# Antibody mutations at the surface of a bacterial acylphosphatase

The target is a bacterial acylphosphatase, its residues written without a prefix: MAERRCWFVSGRVQGVWFRECTRREAERLGGLTGWVKNLPDGRVQVLAEGATDRLDALRLFLGEGPDLAAVERVMEASPPTTAGLEGFRVTG

The starting antibody Fv has heavy (H:) and light (L:) chains, each numbered sequentially: VH: EVQLQQSGAELVKAGASVKLSCPASGLDLTKHISHWVKQRPEQGLEWIGRIYGFSGSTKFDPKFQGKATITADTSSNTAYLQLSSLTSEDTAVYYCARGTHRGMKYWGQGTTLTVSS VL: DIQMTQSSSSFSVSLGDRVTITCKATEDINEYLAWYQQKPGSAPRLLISGASKLKTGVPSRFSGSGSGKDYTLSITSLQTEDVATYYCQQYRYGPATFGGGTKLEIK

Folding the sequences together gives this model.
């Protein structure tokens, strides 16, 4: 059963390859659609849809990020009601 | 410095329950997976189950459904394993481990459980 | 659930040997594969994650490879401290599972 989740990642998370590494992780896990983008306030926002165990695994990655990142917090929020997700993309 | 300091050895009668603890220092329970692993000398490592610190979600190997319960207390940074209806098959060393998306990097020293008749 | 098989339970080895230990998964685990070393009386030690990423402090004579369902751990120029039992483990998502272990013994 597919579930949709949205996370906001704060810390030193922009300019450290966070978005692309998130996309690669989602692809390696498989069965995930969604997107990742930088926000003007310095955070990274992630939307993902898939089975619970895949979402939990992606969330585990988000708490650490790539080697250059320094994640301070991952906050879950209500997902936007965006229609039709295809693949897992970097969108901003 | 990271340390997982598991509770001490237990000698428990068959039919009883036991609760093993794994307090940690230098790690944030809410950012990791807490795993429990059983080892009998002849059978190698057996994964029992895990709890995600960020959600409290658990999953178990089917062999341990109904036998094992895993909980976590974020205020004490401690993961717990409870084993019920103990039999001689439960005599083993039990390890806790903390992991990320990069594997189980941190391991406790193991707790020896002996189940007597 | 994904099962992991290490086909050999033990190897007789000599110092200086090149040793290769294999591990098979029942499903594609897309390189979410770790190798652990365990010596008697001690907890396991993570050597490799991501099939091939050597952990800090692990000697460079250890290496890992593989993809899909089939993975290997190689030790070149075996040393006395490498005599141990080696376990593979998949951790992609869902239940994590260990292989049965491969014990290295000196001839």
């Amino acid at each position: 059963m597919a579930e949709r989740r949205c996370w906001f990642v704060s810390g030193r998370v922009q300019g450290v390859w966070f978005r692309e590494c998130t996309r690669r992780e989602a692809e390696r896990l498989g069965g995930l659609t969604g997107w990742v983008k930088n926000l003007p306030d310095g955070r990274v926002q992630v939307l993902a849809e898939g089975a619970t165990d895949r979402l939990d695994a992606l969330r585990l990655f988000l708490g650490e990020g790539p080697d250059l990142a320094a994640v301070e917090r991952v906050m879950e929020a209500s997902p936007p009601t965006t229609a039709g997700l295809e693949g897992f993309r970097v969108t901003g | 410095e990271v340390q997982l300091q598991q509770s001490g050895a237990e000698l428990v009668k068959a039919g009883a329950s036991v609760k093993l603890s794994c307090p940690a220092s230098g790690l944030d329970l809410t950012k990791h997976i807490s795993h429990w692993v059983k080892q009998r000398p002849e059978q190698g490592l057996e994964w029992i189950g895990r709890i995600y610190g960020f959600s409290g979600s658990t999953k178990f190997d089917p062999k341990f459904q109904g036998k094992a319960t895993i909980t976590a207390d974020t205020s004490s940074n401690t993961a717990y394993l409870q084993l019920s209806s103990l039999t001689s098959e439960d005599t083993a060393v039990y390890y806790c481990a903390r992991g990320t998306h990069r594997g189980m990097k941190y391991w406790g020293q193991g707790t020896t459980l002996t189940v007597s008749s | 659930d994904i099962q992991m098989t290490q086909s050999s339970s033990s190897f007789s080895v000599s110092l200086g040997d090149r040793v290769t230990i294999t591990c098979k998964a029942t499903e594609d685990i897309n390189e979410y594969l770790a190798w652990y070393q365990q010596k008697p009386g001690s907890a396991p030690r993570l050597l490799i994650s991501g099939a091939s990423k050597l952990k800090t402090g692990v000697p460079s004579r250890f290496s890992g490879s593989g993809s899909g369902k089939d993975y290997t751990l190689s030790i070149t120029s075996l040393q006395t401290e490498d005599v141990a039992t080696y376990y593979c483990q998949q951790y992609r998502y869902g239940p994590a599972t260990f292989g049965g272990g491969t014990k290295l013994e000196i001839k």

All structures and outcomes here are computed predictions, so experiments could tell a different story.

## The heavy chain around Leu60

What happens when H:I33L/H:T100I/L:Y32T is applied to the starting design? H:Ile33 in CDR-H1 rests against Leu60, and H:Thr100 in CDR-H3 against Glu64. L:Tyr32 in CDR-L1 hydrogen bonds to Glu25 and lies against Arg28 and Leu29.

The combination is predicted to be severely damaging, and the starting design remains the template, the best design so far. The variant cannot be placed reliably on the target, so its contacts are unknown and no single mutation can be blamed.

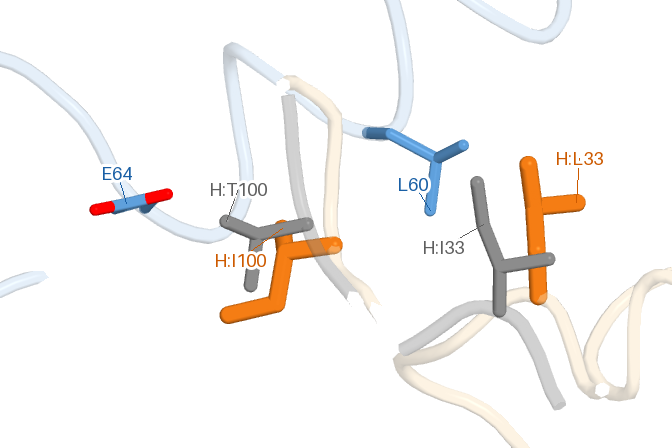
H:T100I and H:I33L are shown near Leu60 and Glu64, with old side chains in gray, new ones in orange and target residues in blue. Here and below, any dashes link polar atoms that lie close in one sampled model; only those that persist from model to model count as bonds in the text.

How does H:I33A fare, shortening the side chain that rests against Leu60?

It is a better predicted binder and becomes the template. H:Ala33 only grazes Leu60, and H:Phe54 loses contact with Asp56. However, H:His32 gains a hydrogen bond to Glu64, and L:Arg92 now leans on Leu29. A smaller residue may let the surrounding loops settle more favorably.

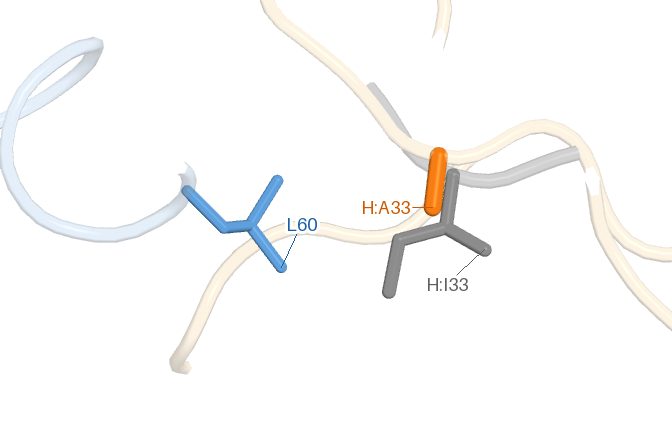
H:I33A is shown beside Leu60.

What does H:A33P/H:F54W/H:G99Q do in the same area? H:Ala33 and CDR-H3's H:Gly99 hardly reach Leu60, while H:Phe54 in CDR-H2 lies against Arg59 and Leu60.

This round is predicted to be advantageous, and all three mutations join the template. H:Pro33 and H:Gln99 both press against Leu60, and H:Trp54 keeps the contacts of the smaller ring. At Glu64, H:His32 adds packing and H:His101 gains backbone and side-chain hydrogen bonds. Fuller burial of the hydrophobic Leu60 is a plausible reason, though the mutations' separate contributions are unknown.

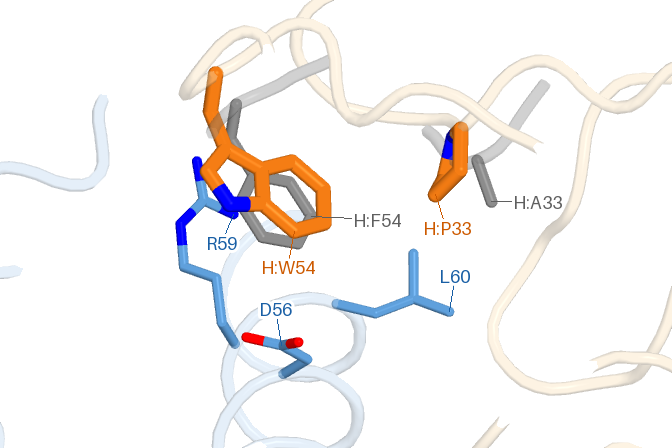
H:F54W and H:A33P are shown with Asp56, Arg59 and Leu60.

## The helix carrying Asp53, Arg54 and Asp56

Can glutamine stand in for tyrosine in L:Y93Q? L:Tyr93, in CDR-L3, lies against Asp53 and Arg54 and hydrogen bonds to Arg54.

The variant is far inferior by the score and is dropped. L:Gln93 only brushes those two residues. L:Tyr32 gains a hydrogen bond to the Leu29 backbone, but L:Arg92 shifts toward Arg54, giving up its bond to the Arg28 backbone and its packing on Leu29. The salt bridge from H:Arg102 to Asp67 also disappears. The tyrosine ring probably helps position the whole interface.

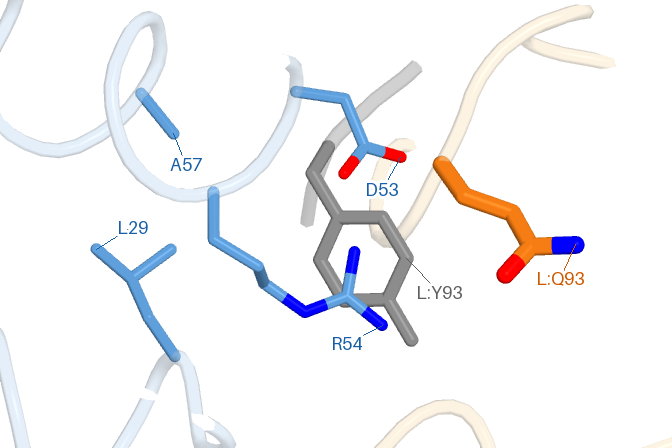
L:Y93Q is shown among Leu29, Asp53, Arg54 and Ala57.

What follows from H:Y52N, which removes a CDR-H2 ring that sits against Asp56?

The mutation is predicted to be tolerated, with about the same result as the template, which is kept. H:Asn52 scarcely meets Asp56, suggesting that the ring's contact with this charged residue contributes little.

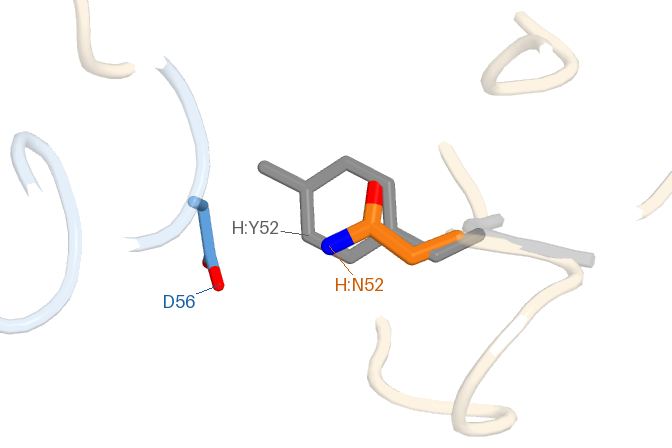
H:Y52N is shown next to Asp56.

## The light-chain contacts and the Asp67 loop

What is the effect of L:Y32L? The tyrosine offers its hydroxyl to Glu25 and its ring to Arg28 and Leu29.

Leucine makes a much poorer predicted binder, so tyrosine stays. L:Leu32 still fits against Arg28 and Leu29 but cannot hydrogen bond to Glu25. L:Arg92 loses its Arg28 backbone bond and its packing on Leu29, and H:Arg102 loses its salt bridge. Hydrophobic contact alone appears insufficient here.

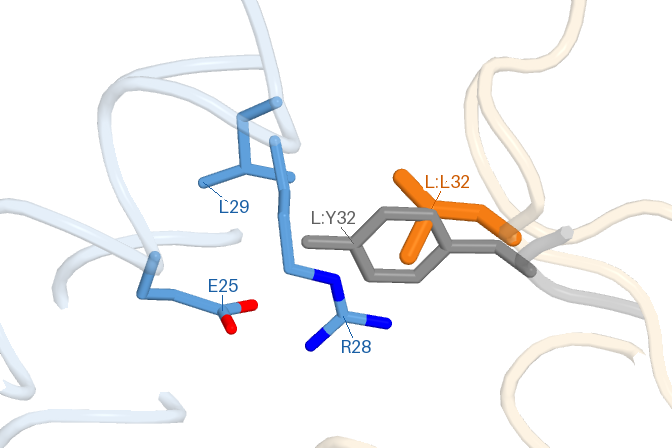
L:Y32L is shown with Glu25, Arg28 and Leu29.

And what of L:R92L in CDR-L3? L:Arg92 hydrogen bonds to the backbones of Arg28 and Leu29 and also rests on Leu29.

This variant is inferior by the score and is set aside. L:Leu92 lies against Arg54 instead, while L:Tyr93 loses its packing with Asp53 and Arg54. L:Asn30 picks up a bond to the Leu29 backbone, apparently too little to compensate. Backbone carbonyls near the end of a helix are good acceptors for arginine, and a leucine side chain has no hydrogen bond to offer them.

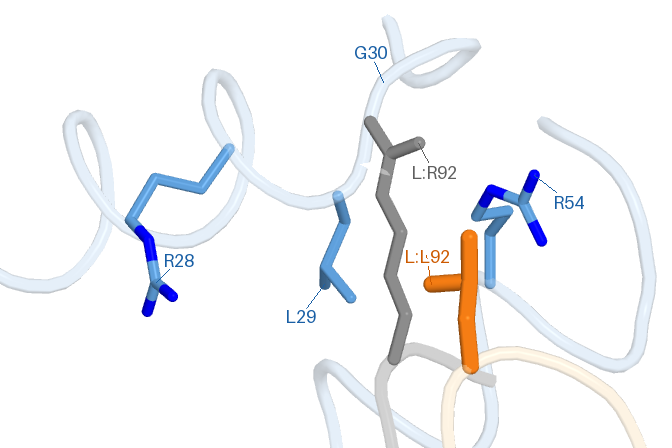
L:R92L is shown with Arg28, Leu29, Gly30 and Arg54.

How does a negative charge do in L:Y93D, replacing the ring that spans Asp53 and Arg54 and hydrogen bonds to the latter?

The mutation is predicted to be highly damaging and is not kept. L:Asp93 forms a salt bridge with Arg54 but also sits close to the like-charged Asp53. H:Thr100 gains contact with Glu64, while L:Arg92 again loses its Arg28 bond and Leu29 packing. Repulsion may contribute, but neutral glutamine also fared badly, so the missing ring is the likelier common cause.

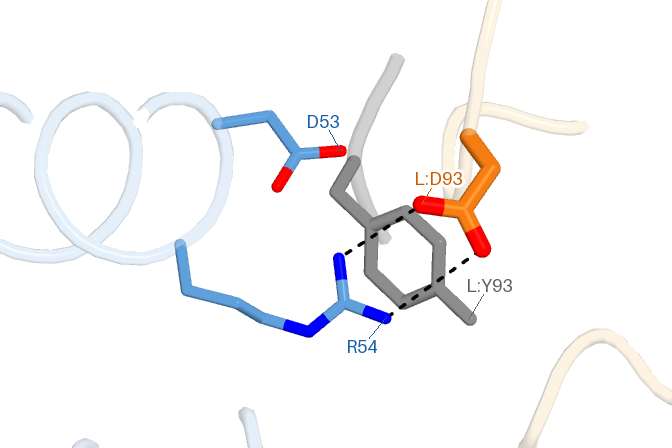
L:Y93D is shown with Asp53 and Arg54, with the old binder laid onto the new pose.

What comes of H:R102Y, at the CDR-H3 position that forms a salt bridge with Asp67?

The result is a poorer predicted binder, and the template is unchanged. H:Tyr102 makes only glancing contact with Asp67. Losing a positive charge near this acidic loop residue is a reasonable explanation.

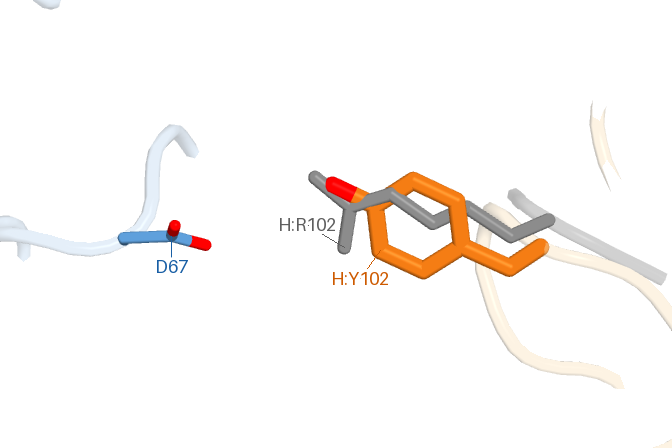
H:R102Y is shown beside Asp67.

Does L:Y32H preserve what tyrosine provides, a hydrogen bond to Glu25 and packing against Arg28 and Leu29?

By the score, histidine is greatly inferior, and it is discarded. L:His32 keeps the Glu25 bond and the Arg28 contact but no longer covers Leu29. Read alongside the leucine variant, this suggests that the position needs both the polar bond and the full hydrophobic contact.

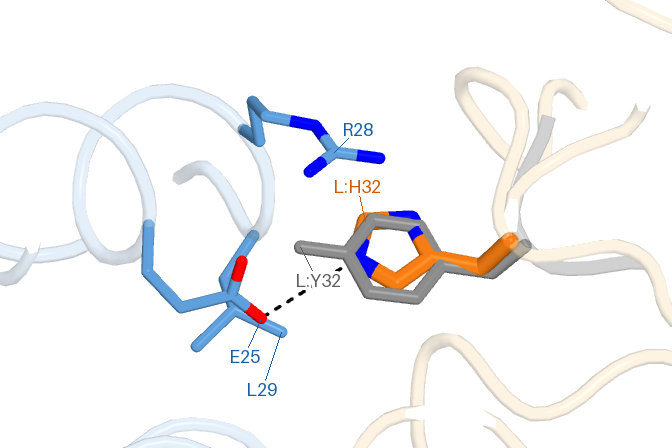
L:Y32H is shown with Glu25, Arg28 and Leu29.

What do the asparagines of H:R102N/L:Y32N/L:P95N bring? H:Arg102 pairs with Asp67, L:Tyr32 engages Glu25, Arg28 and Leu29, and L:Pro95 in CDR-L3 has no lasting contact with the target.

Together they are predicted to be very damaging, and none is carried forward. Neither H:Asn102 nor L:Asn95 holds a steady contact, and L:Asn32 makes just a hydrogen bond to Arg28. L:Arg92 loses its Arg28 bond and Leu29 packing. The result agrees with the earlier losses at L:Tyr32 and H:Arg102, but cannot be divided among the mutations.

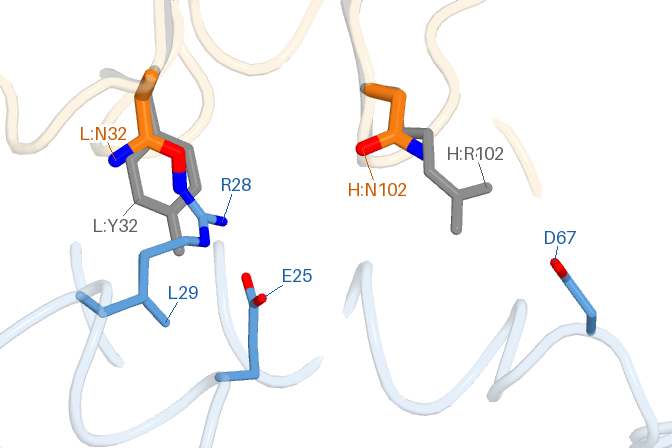
L:Y32N and H:R102N are shown with Glu25, Arg28, Leu29 and Asp67.

How does L:N30F turn out? L:Asn30, in CDR-L1, hydrogen bonds to the backbone of Arg28.

Phenylalanine gives a far poorer predicted binder, so asparagine remains. L:Phe30 finds no stable partner on the target. The bonds from L:Arg92 to Arg28 and from L:Tyr93 to Arg54 vanish too, as does the H:Arg102 salt bridge. The small amide seems to secure a wider polar network that a nonpolar ring cannot support.

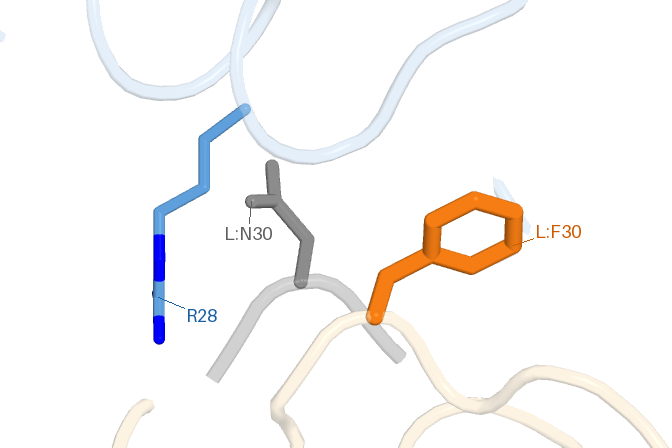
L:N30F is shown near Arg28.

What happens with H:R50N/L:Y32W/L:G94I? H:Arg50 in CDR-H2 just reaches Asp56, and L:Gly94 in CDR-L3 skims Asp53. L:Tyr32 bonds to Glu25 while covering Arg28 and Leu29.

This round comes out far inferior by the score, leaving the template as it is. H:Asn50 and L:Ile94 have no persistent target contacts. L:Trp32 lies against Leu29 and Arg54, without the Glu25 bond, and both L:Asn30 and L:Arg92 lose their hydrogen bonds to the target backbone. The larger ring may displace these neighbors, though the other mutations could also be responsible.

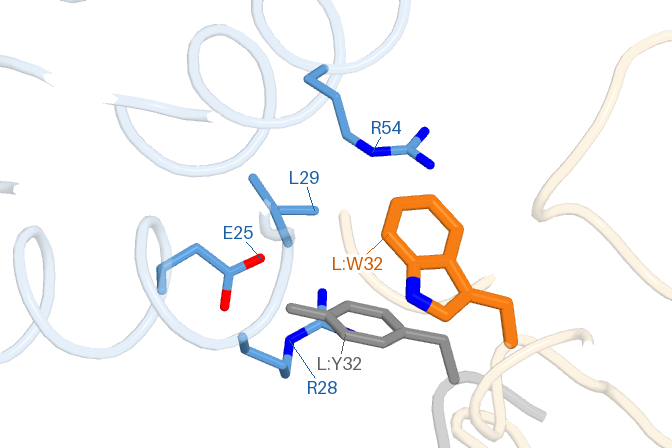
L:Y32W is shown with Glu25, Arg28, Leu29 and Arg54.

What about H:R102K, which exchanges the arginine paired with Asp67 for another basic residue?

Lysine is predicted to be advantageous and enters the template. Yet H:Lys102 hardly contacts Asp67, so the contacts do not explain the gain. Tyrosine had similarly faint contact and did worse, which hints that a nearby positive charge matters more than a fixed salt bridge.

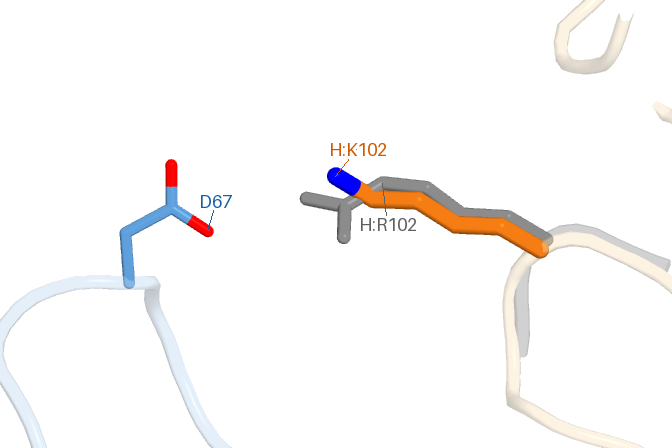
H:R102K is shown beside Asp67.

## The surface around Asp56 and Arg59

What is the outcome of H:T30V/H:W54R/L:G94L? H:Thr30 in CDR-H1 lightly touches Arg59, H:Trp54 lies across Arg59 and Leu60, and L:Gly94 grazes Asp53.

The set is predicted to be severely damaging and is rejected. No dependable pose emerges, so new contacts cannot be described. An arginine facing Arg59 could be repelled, and a leucine could crowd the space around L:Gly94, but neither idea is tested alone.

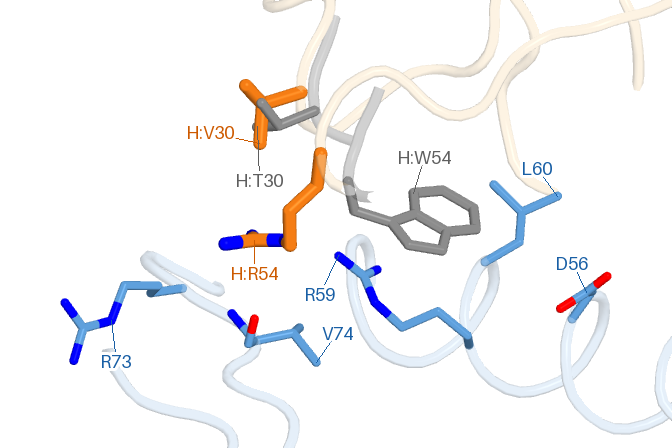
H:W54R and H:T30V are shown with Asp56, Arg59, Leu60, Arg73 and Val74, with the variant laid onto the earlier design's pose.

How does H:Y52I compare with the tyrosine that sits against Asp56?

Isoleucine is inferior by the score, and tyrosine is retained. H:Ile52 still lies against Asp56, but H:Lys31 loses a hydrogen bond to the Val71 backbone. Because asparagine was tolerated, the absent ring is an unlikely cause. A branched, nonpolar side chain may suit the acidic neighbor poorly or disturb the adjacent loop.

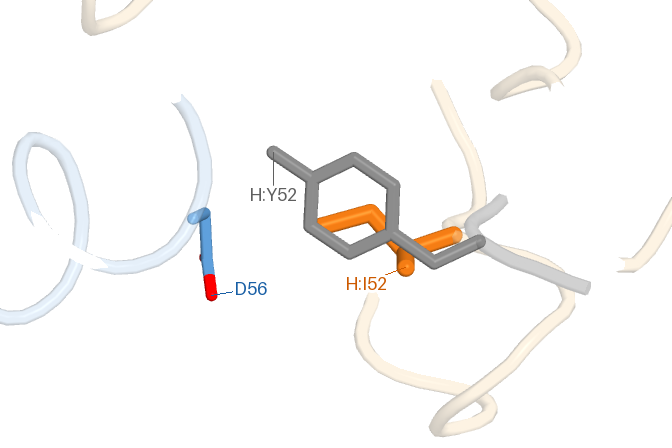
H:Y52I is shown next to Asp56.

## The complete interface

The best design overall carries H:I33P/H:F54W/H:G99Q/H:R102K. It is a far better predicted binder than the starting design, and its interface is modelled with confidence.

Its sequence is: VH: EVQLQQSGAELVKAGASVKLSCPASGLDLTKHPSHWVKQRPEQGLEWIGRIYGWSGSTKFDPKFQGKATITADTSSNTAYLQLSSLTSEDTAVYYCARQTHKGMKYWGQGTTLTVSS VL: DIQMTQSSSSFSVSLGDRVTITCKATEDINEYLAWYQQKPGSAPRLLISGASKLKTGVPSRFSGSGSGKDYTLSITSLQTEDVATYYCQQYRYGPATFGGGTKLEIK

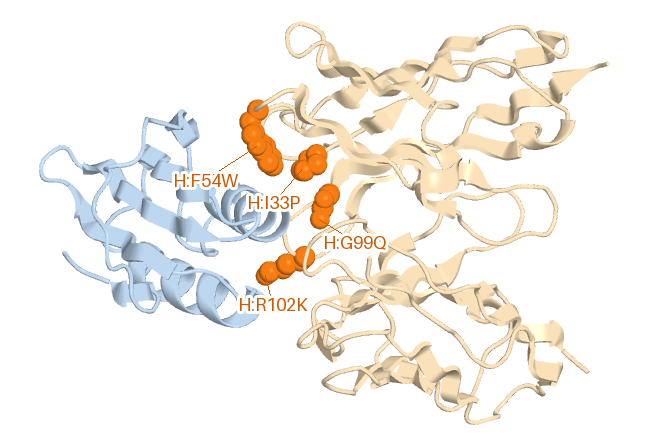
The whole final complex is shown with the target in pale blue, the binder in pale orange and side chains that differ from the start as orange spheres.

On the heavy chain, the predictions favor enclosing Leu60 with H:Pro33, H:Trp54, H:Gln99 and H:His101. A compact residue suits position H:33, and the aromatic H:Trp54 also covers Arg59. H:His32 and H:His101 supply hydrogen bonds to Glu64, with H:His101 also resting on Phe61. H:Lys31 bonds to the Val71 backbone, and H:Arg50 forms a salt bridge with Asp56. Position H:52 accepts tyrosine or asparagine more readily than isoleucine, and H:102 does best with lysine among the residues tried.

On the light chain, they favor the original residues. L:Tyr32 provides both a hydroxyl for Glu25 and a ring for Arg28 and Leu29. L:Asn30 and L:Arg92 donate hydrogen bonds to the target backbone at the end of that helix, and L:Tyr93 spans Asp53 and Arg54 with an uncharged ring that can also hydrogen bond.

The changes to avoid, on these predictions, are replacing either light-chain tyrosine, putting nonpolar side chains at L:30 or L:92, and removing the positive charge at H:102.